The target is an RNA polymerase sigma factor, possibly only one domain of it.

Target sequence: MERQEPDGPDKDDDTTREAALRRRLRAGDRDAFAELYERHVRAVYSHALRLTGDWSTAEEVVSETFFAAWRTRERLTADGGSVKPWLLGIATHKAHNANRGLRRRLAFLARRPAPPPADDVADTAAARADDARRLAGVHAALRRLRRPDREVLALCVGEGLTPQQAAEALGVPVGTVRSRLSRARARLRALAEEDRDARHASRTHTRETDPATVLVALRLAEEHR

Starting binder sequence: QSEFVLFFLARILRRLRRLRRRRRRRRRDDDDDDDDDDDDDDDEYDDDLLRLYGSGGSSHSNSSSSTATFDEDYREYYDLVLLMLERQLR

Modelled complex:
């Protein structure tokens, strides 16, 4: 398969294509929706995984996001560029709903023995399992933030949205996005200091919930200032 | 990339089949007190908007089933998922 040109210098062409996609989606063009899915399913999955920390739950979010996108396509505004903020806004909502259900399920399971193992399809994809493990580590760091701050960080740092695009996705003023990013950055810095101090005080500390995950999230947040 | 897209389409299709079977069972069993699982109040927001417009804001006090609107949405989306699968096989 022929590789496309490098992704950097064609950003203006992609924006024009995304704007045309917006108009076609509003018109109910089924091929436009297929293009939306093909272009964005990985971003939706990664975002969902950052917010839910569970690959099975993230798959549910992906499914529900695109179903909701189809049903609400006529509400997409006629002007604007990329549809990615709109789509990730839906994914953010669905991830929140899925986390509520997950919390109820985990509380139920805590009172009973573990259920029999499900036939989890994600476990059969080794490369996806490595990506999911890495993203689950990012989720562990993100869940130490307040939900609004976590969501803005995931949108801006995780998926590269500008603060204006994140404001569009979440339906909040851009000043609110900027203050949430600032709080998220400060919180992650404080957590990195705590983890460093805890490691210094502990000689047998295990690494799985360790500062590397927090530092990765912090570096991503700083790059997106 | 194609493999990632195809994988998630298959998972979406599997989920749609499960949801449709569950809705068919609920319709057939009026007195079903099944406390199972599908209690997503937030998804109800989108469905509420469809019900309002589909029923004309009706004082219709029936047994809370806008089955035609859901069945049309599921069928339309199911066919769309099949179209997307066909595109991947081209």
């Amino acid at each position: 398969m022929e590789r496309q040109e490098p992704d950097g210098p064609d950003k203006d062409d992609d924006t024009t294509r995304e704007a045309a996609l917006r108009r076609r989606l509003r018109a109910g063009d089924r091929d436009a929706f297929a293009e939306l899915y093909e272009r964005h399913v990985r971003a939706v999955y990664s975002h969902a995984l950052r917010l839910t920390g569970d690959w099975s739950t993230a798959e549910e979010v992906v499914s529900e996001t695109f179903f909701a996108a189809w049903r609400t396509r006529e509400r997409l505004t006629a002007d604007g560029g990329s549809v990615k903020p709109w789509l990730l806004g839906i994914a953010t909502h669905k991830a929140h709903n899925a986390n509520r259900g997950l919390r109820r399920r985990l509380a139920f399971l805590a009172r009973r023995p573990a259920p029999p193992p499900a036939d989890d399809v994600a476990d059969t994809a080794a490369a996806r399992a490595d990506d999911a493990r890495r993203l689950a580590g990012v989720h562990a760091a993100l869940r130490r933030l307040r939900r609004p701050d976590r969501e803005v960080l995931a949108l801006c740092v995780g998926e590269g949205l500008t603060p204006q695009q994140a404001a569009e996705a979440l339906g909040v003023p851009v000043g609110t996005v900027r203050s949430r990013l600032s709080r998220a950055r400060a919180r992650l810095r404080a957590l990195a200091e705590e983890d460093r101090d805890a490691r210094h005080a502990s000689r047998t500390h295990t690494r799985e919930t360790d500062p590397a995950t927090v530092l990765v999230a912090l570096r991503l947040a700083e790059e997106h200032r | 990339q194609s493999e990632f897209v195809l994988f998630f389409l298959a998972r979406i299709l599997r989920r749609l089949r499960r949801l449709r079977r569950r809705r068919r069972r609920r319709r057939r069993d009026d007195d079903d007190d099944d406390d199972d699982d599908d209690d997503d109040d937030d998804d109800e927001y989108d469905d509420d908007l469809l019900r309002l417009y589909g029923s004309g804001g009706s004082s219709h006090s029936n047994s809370s089933s806008s089955t035609a609107t859901f069945d049309e949405d599921y069928r339309e989306y199911y066919d769309l998922v099949l179209l997307m699968l066909e595109r991947q096989l081209r």

Every structure and effect described here was computed, and none rests on a binding measurement.

## Mutant 1: Y77F

Y77F, in the binder's third helix, made predicted binding stronger. Both side chains lay against the target's F33, F66, F67 and W70. The binder settled into a different position, and its Y53 reached the target's T72. This aromatic pocket may prefer a ring without a polar hydroxyl, although the repositioning could also have contributed. The mutant became the best design so far.

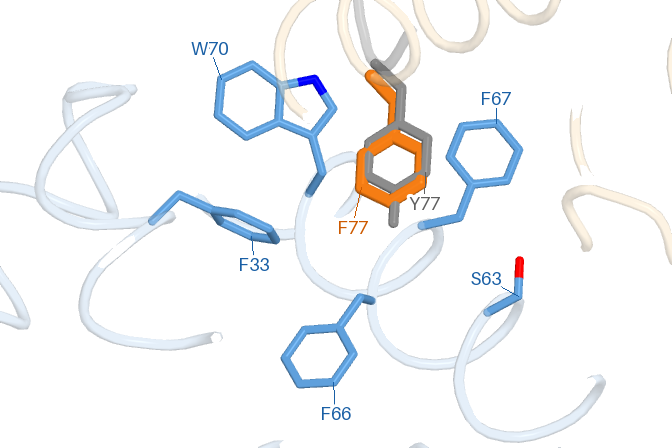
Y77F among target F33, F66, F67 and W70, with the old side chain gray, the new one orange and target residues blue. Only one of the repeated predictions is pictured each time, with dashes for its possible hydrogen bonds; only those that persist from model to model count as bonds in the text.

## Mutant 2: F4M

With F4M, in the binder's first helix, predicted affinity was lower. Phenylalanine had covered the target's V41, R42 and Y45, whereas methionine lost V41 as the binder moved. A broad, flat ring probably spans this patch better than a narrow, flexible chain. F4 was retained.

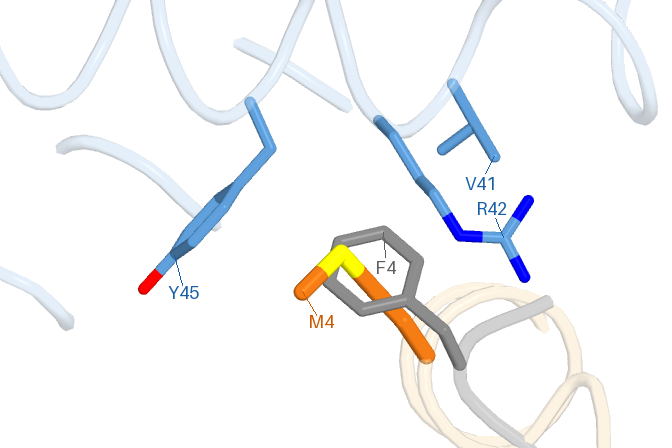
F4M beside target V41, R42 and Y45.

## Mutant 3: Y45F

Y45F, in the binder's second helix, was predicted to be neutral. Tyrosine had only grazed the target's R147, and in the repositioned binder phenylalanine rested against the target's R71. That new contact brought no apparent benefit, and the substitution was dropped.

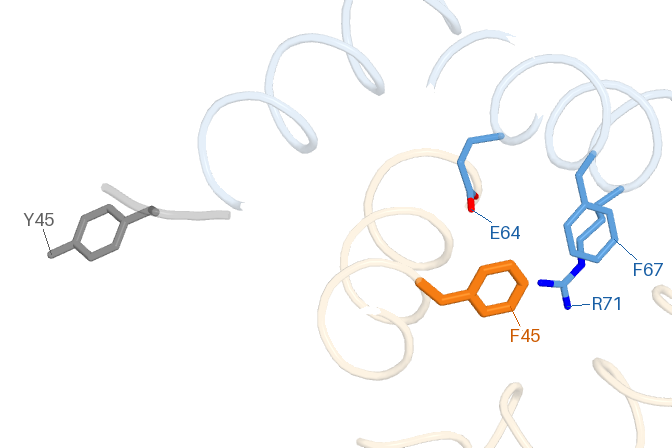
Y45F near target E64, F67 and R71, with the old binder superimposed on the new pose.

## Mutant 4: F8M

Predicted binding was stronger with F8M, in the first helix. Methionine touched the same target residues as phenylalanine had: V41, Y45, E59 and V62. The binder moved, and its Y53 left the target's T72. These contacts do not explain the gain, though a flexible chain may fit this site more easily than a rigid ring. The exchange that had been unfavorable one turn earlier, at position 4, was carried forward here.

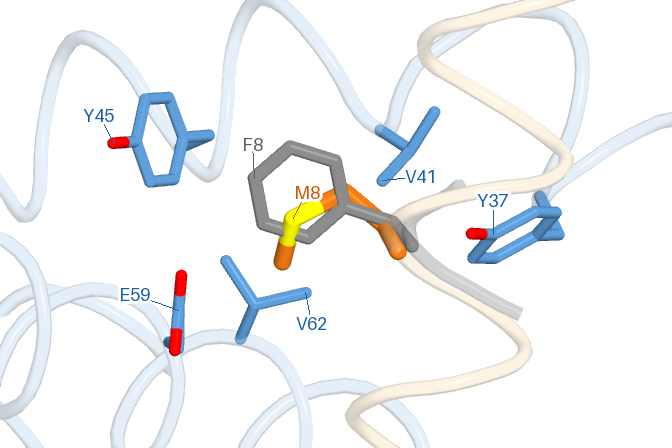
F8M among target Y37, V41, Y45, E59 and V62.

## Mutant 5: L49I/M84A

The pair L49I/M84A was predicted to be strongly deleterious. In the second helix, position 49 traded the target's I90 for A68. In the third, methionine had reached the target's F33, A34 and Y37, while alanine touched only A34. Losing contact with those aromatic rings is a plausible cause, but the two substitutions were never tested apart. Both were rejected.

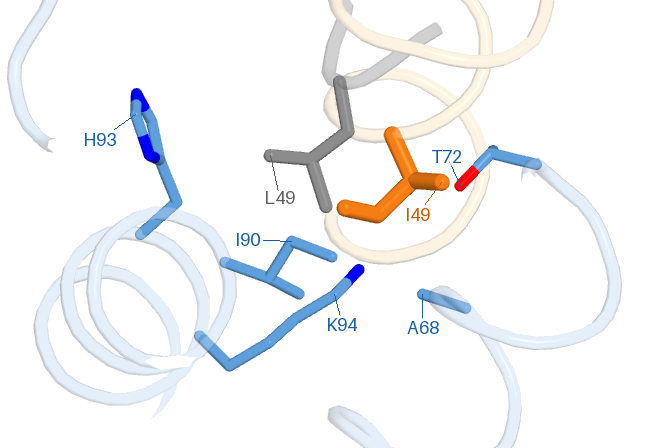
L49I near target A68, T72, I90, H93 and K94.

## Mutant 6: D73I

D73I, in the third helix, left predicted affinity essentially unchanged. Aspartate had formed a salt bridge with the target's R71. Isoleucine stayed against R71 and added the target's F67, which binder L49 now also touched. The added nonpolar contact may have offset the lost charge pair. D73 remained.

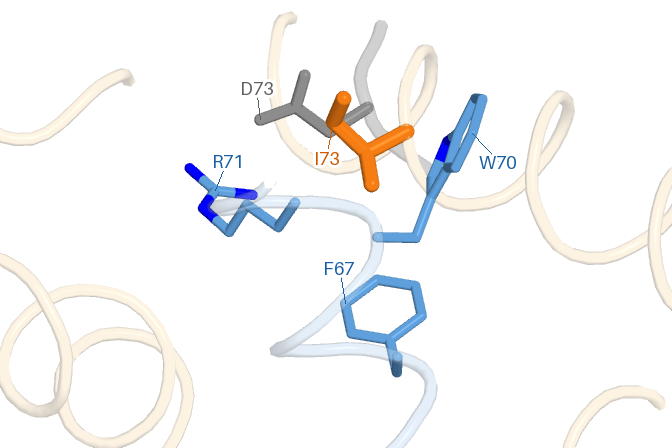
D73I beside target F67, W70 and R71.

## Mutant 7: D37L

Predicted binding was about the same with D37L, in the second helix. Aspartate had only brushed the target's R104, and leucine found no lasting partner. A hydrophobic side chain has little to offer without a surface to cover, and this one was not kept.

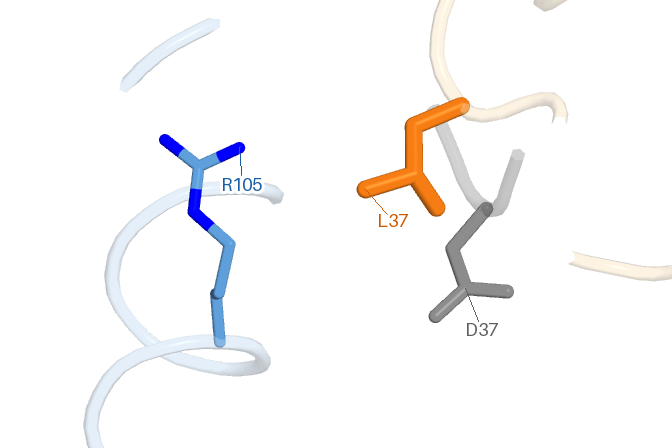
D37L near target R105.

## Mutant 8: Y45F

Tried on the design that now contained M8, Y45F was again predicted to be neutral. Either ring at this binder position leaned on the target's H93, suggesting that the contact did not need the hydroxyl. Tyrosine stayed.

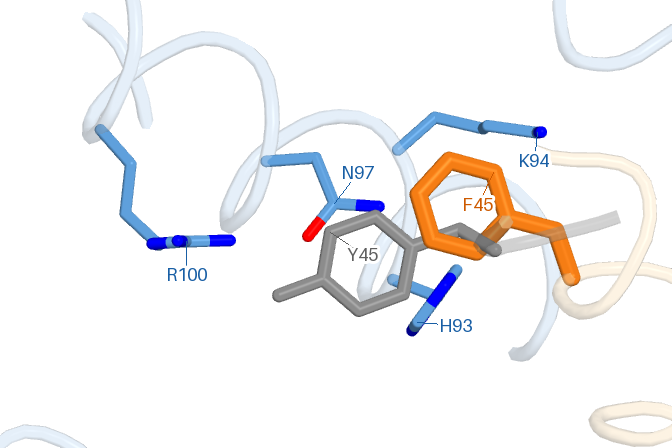
Y45F near target H93, K94, N97 and R100.

## Mutant 9: A10R/R15Y

A10R/R15Y, both in the first helix, gave higher predicted affinity. Position 10 had no persistent contact with the target as either residue. R15 had formed salt bridges with the target's E60 and E64, and tyrosine replaced them by lying across E60, S63 and E64.

Exposed salt bridges compete with water, so a ring covering this helical surface could be worth more. The contacts point to Y15, but R10 might have acted on helix stability or overall charge, and neither was tested alone. Both entered the best design so far.

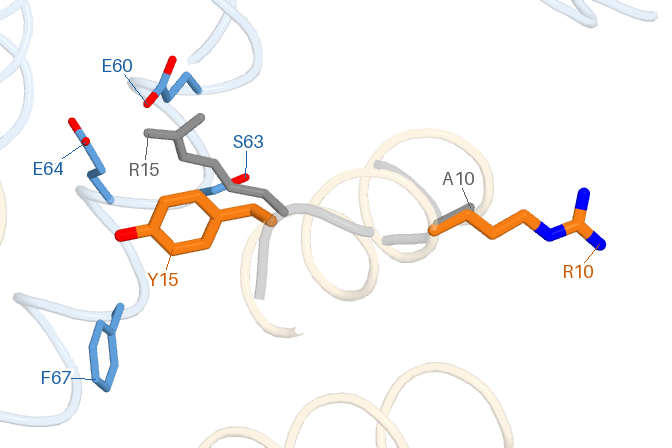
A10R/R15Y, with target E60, S63, E64 and F67.

## Mutant 10: Y74L

Y74L, in the third helix, made no appreciable difference to predicted binding. Leucine made fuller contact with the target's F67 than tyrosine had, and binder F70 reached the target's R71. As with D73I, more contact around F67 did not produce a net gain, and the substitution was set aside.

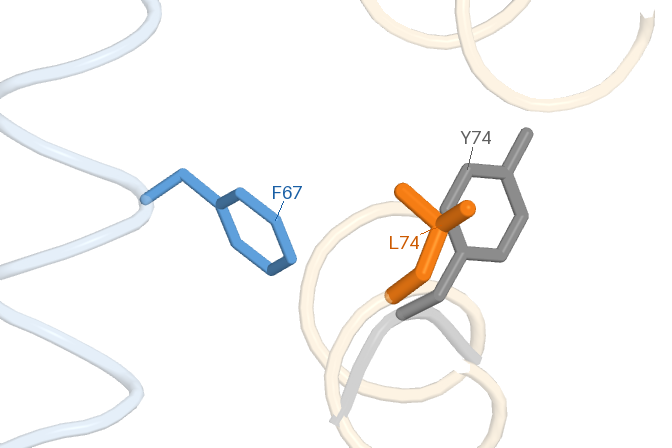
Y74L beside target F67.

## Mutant 11: F7R/D48E

Together, F7R/D48E were predicted to be neutral. In the first helix, F7 had skimmed the target's E59 and P117, while arginine sat near the target's R128, a potentially repulsive neighbor. In the second helix, position 48 lost a faint contact with the target's H93. Binder Y15 gained the target's F67, and binder M8 lost the target's V62. These changes may have been minor or may have cancelled, and neither substitution was adopted.

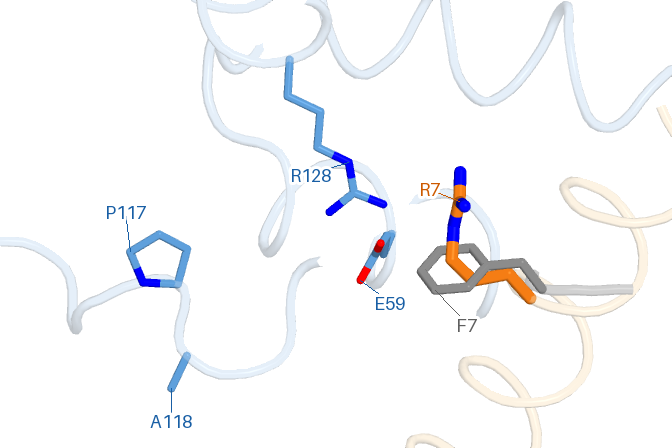
F7R near target E59, P117, A118 and R128.

## Mutant 12: V5L

Predicted affinity held level with V5L, in the first helix. Leucine preserved the side-chain contact and backbone hydrogen bond with the target's Y37 and extended to E38. As the binder adjusted, its F7 met the target's E59, but its I12 and L83 left the target's Y37 and R30, respectively. The larger side chain seemed only to redistribute contacts, and V5 was kept.

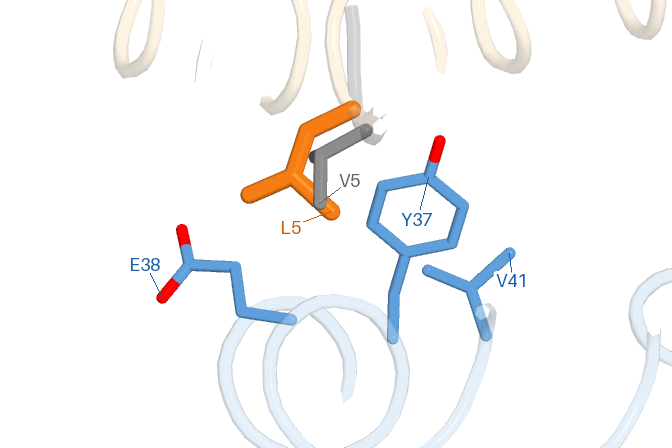
V5L beside target Y37, E38 and V41.

## Mutant 13: Y45F

On the design containing R10 and Y15, Y45F once more left predicted binding unchanged. This time the binder's tyrosine had hydrogen-bonded to the backbone of the target's I90 and touched H93 and K94. Phenylalanine retained only K94. Even with a hydrogen-bond partner, the hydroxyl apparently contributed little, perhaps because it had to give up water to make the bond. The substitution was not carried forward.

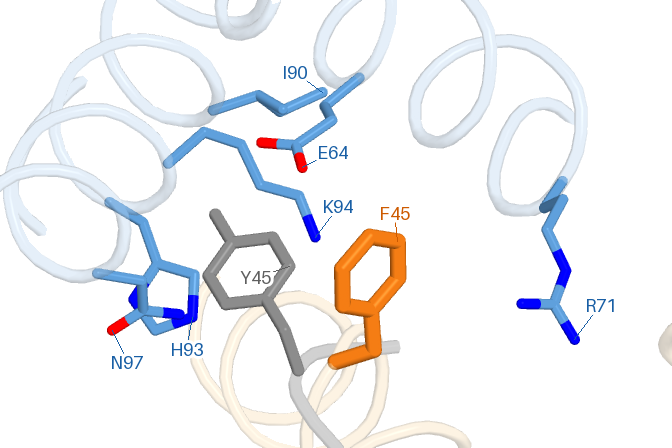
Y45F near target I90, H93, K94 and N97.

## Mutant 14: L19M

L19M, in the first helix, had a neutral predicted effect. The binder's placement changed, but methionine lay against the target's F67 just as leucine had. Either nonpolar chain seemed adequate for that ring, and leucine was left in place.

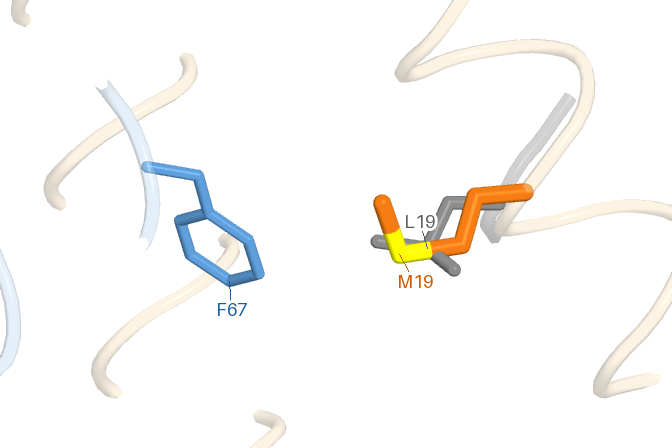
L19M beside target F67.

## Mutant 15: D48E/L83E

With D48E/L83E, predicted affinity was neither higher nor lower. Position 48 again lost its slight contact with the target's H93. In the third helix, L83 had rested on the target's R30, and glutamate formed a salt bridge with it but also came close to the target's negatively charged D31.

The binder moved, and its L50 reached the target's R71. Binder M84 lost the target's F33, and binder R87 lost both its contact with the target's A34 and its salt bridge to E38. The new charge pair may have been offset by these costs. The pair was discarded.

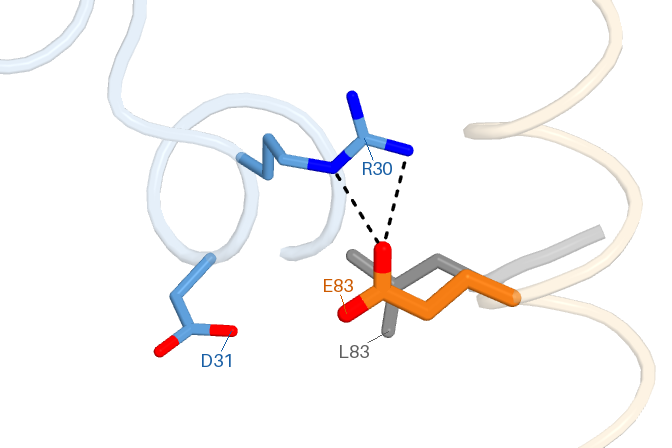
L83E beside target R30 and D31.

## Mutant 16: Q1S

Q1S, at the binder's nonhelical N-terminus, was predicted to be neutral. Glutamine had no stable partner, and serine came only marginally within reach of the target's R42. Chain ends are often mobile, which may explain why so light a contact mattered little. Q1 stayed.

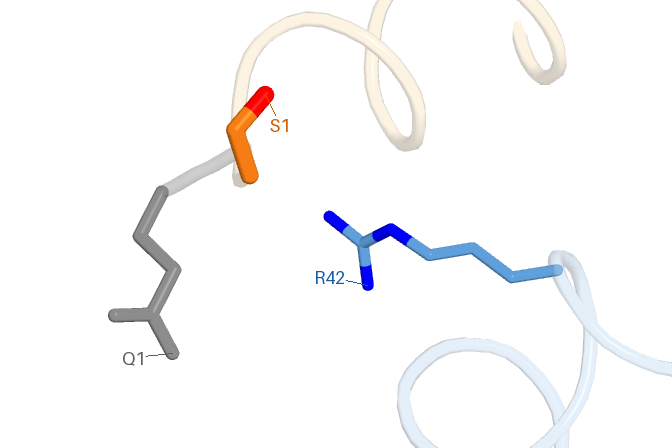
Q1S near target R42, with the old binder superimposed on the new pose.

## Mutant 17: D79E

D79E, in the third helix, did not noticeably alter predicted binding. The longer side chain turned a glancing contact with the target's R30 into a salt bridge, while binder F7 and F70 gained the target's E59 and R71, respectively. Water may have screened the new charge pair. The substitution was not retained.

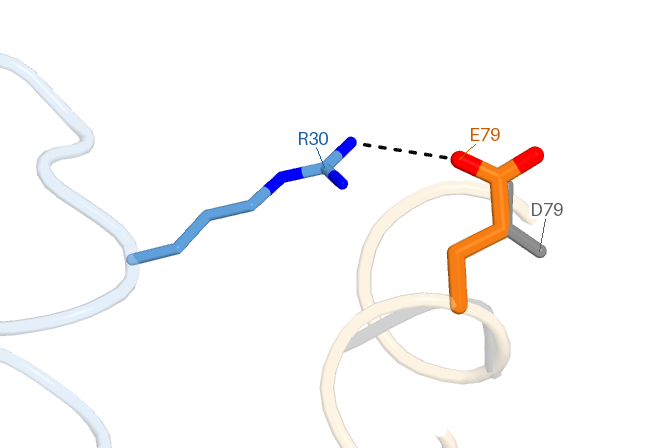
D79E beside target R30.

## The resulting design

The best design overall was mutant 9, carrying F8M/A10R/R15Y/Y77F. Its predicted binding was much stronger than that of the starting binder, and its interface was modelled with confidence.

Final binder sequence: QSEFVLFMLRRILRYLRRLRRRRRRRRRDDDDDDDDDDDDDDDEYDDDLLRLYGSGGSSHSNSSSSTATFDEDYREFYDLVLLMLERQLR

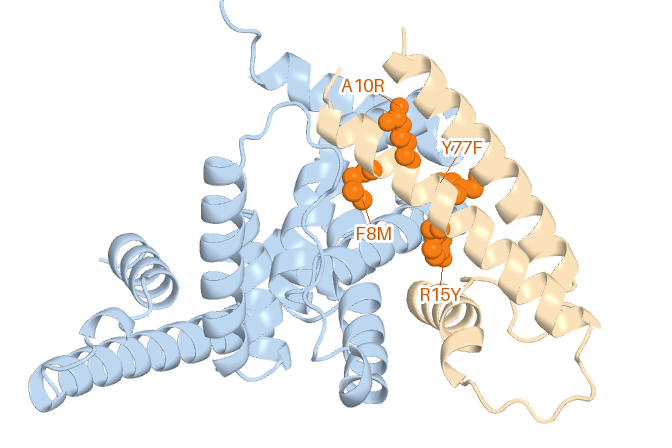
The whole final complex, with the target pale blue, the binder pale orange and the side chains that differ from the start as orange spheres.

## What the target wants

The predictions favor nonpolar side chains fitted to the target's aromatic helical surfaces. On the binder's third helix, they favor phenylalanine over tyrosine at 77, among the target's F33, F66, F67 and W70, with binder L80 and M84 extending the covered area toward the target's Y37. On the first helix, they favor a ring at 4 across the target's V41, R42 and Y45, and a flexible methionine at 8 near the target's V41 and V62. Binder V5, L9 and I12 surround the target's Y37. Tyrosine at 15 over the target's E60, S63 and E64 was favored, though only tested alongside R10.

Complementary charges bordered this core in the final model, including binder R11 with target E59, D73 with target R71, and R87 with target D31 and E38. However, mutants that added salt bridges to the target's R30 brought no predicted gain, nor did those adding contact with its F67. The hydroxyl of binder Y45 appeared dispensable.

The predictions argue against replacing the ring at binder position 4 with methionine, and most strongly against L49I/M84A, so both L49 and a long hydrophobic side chain at 84 are best preserved.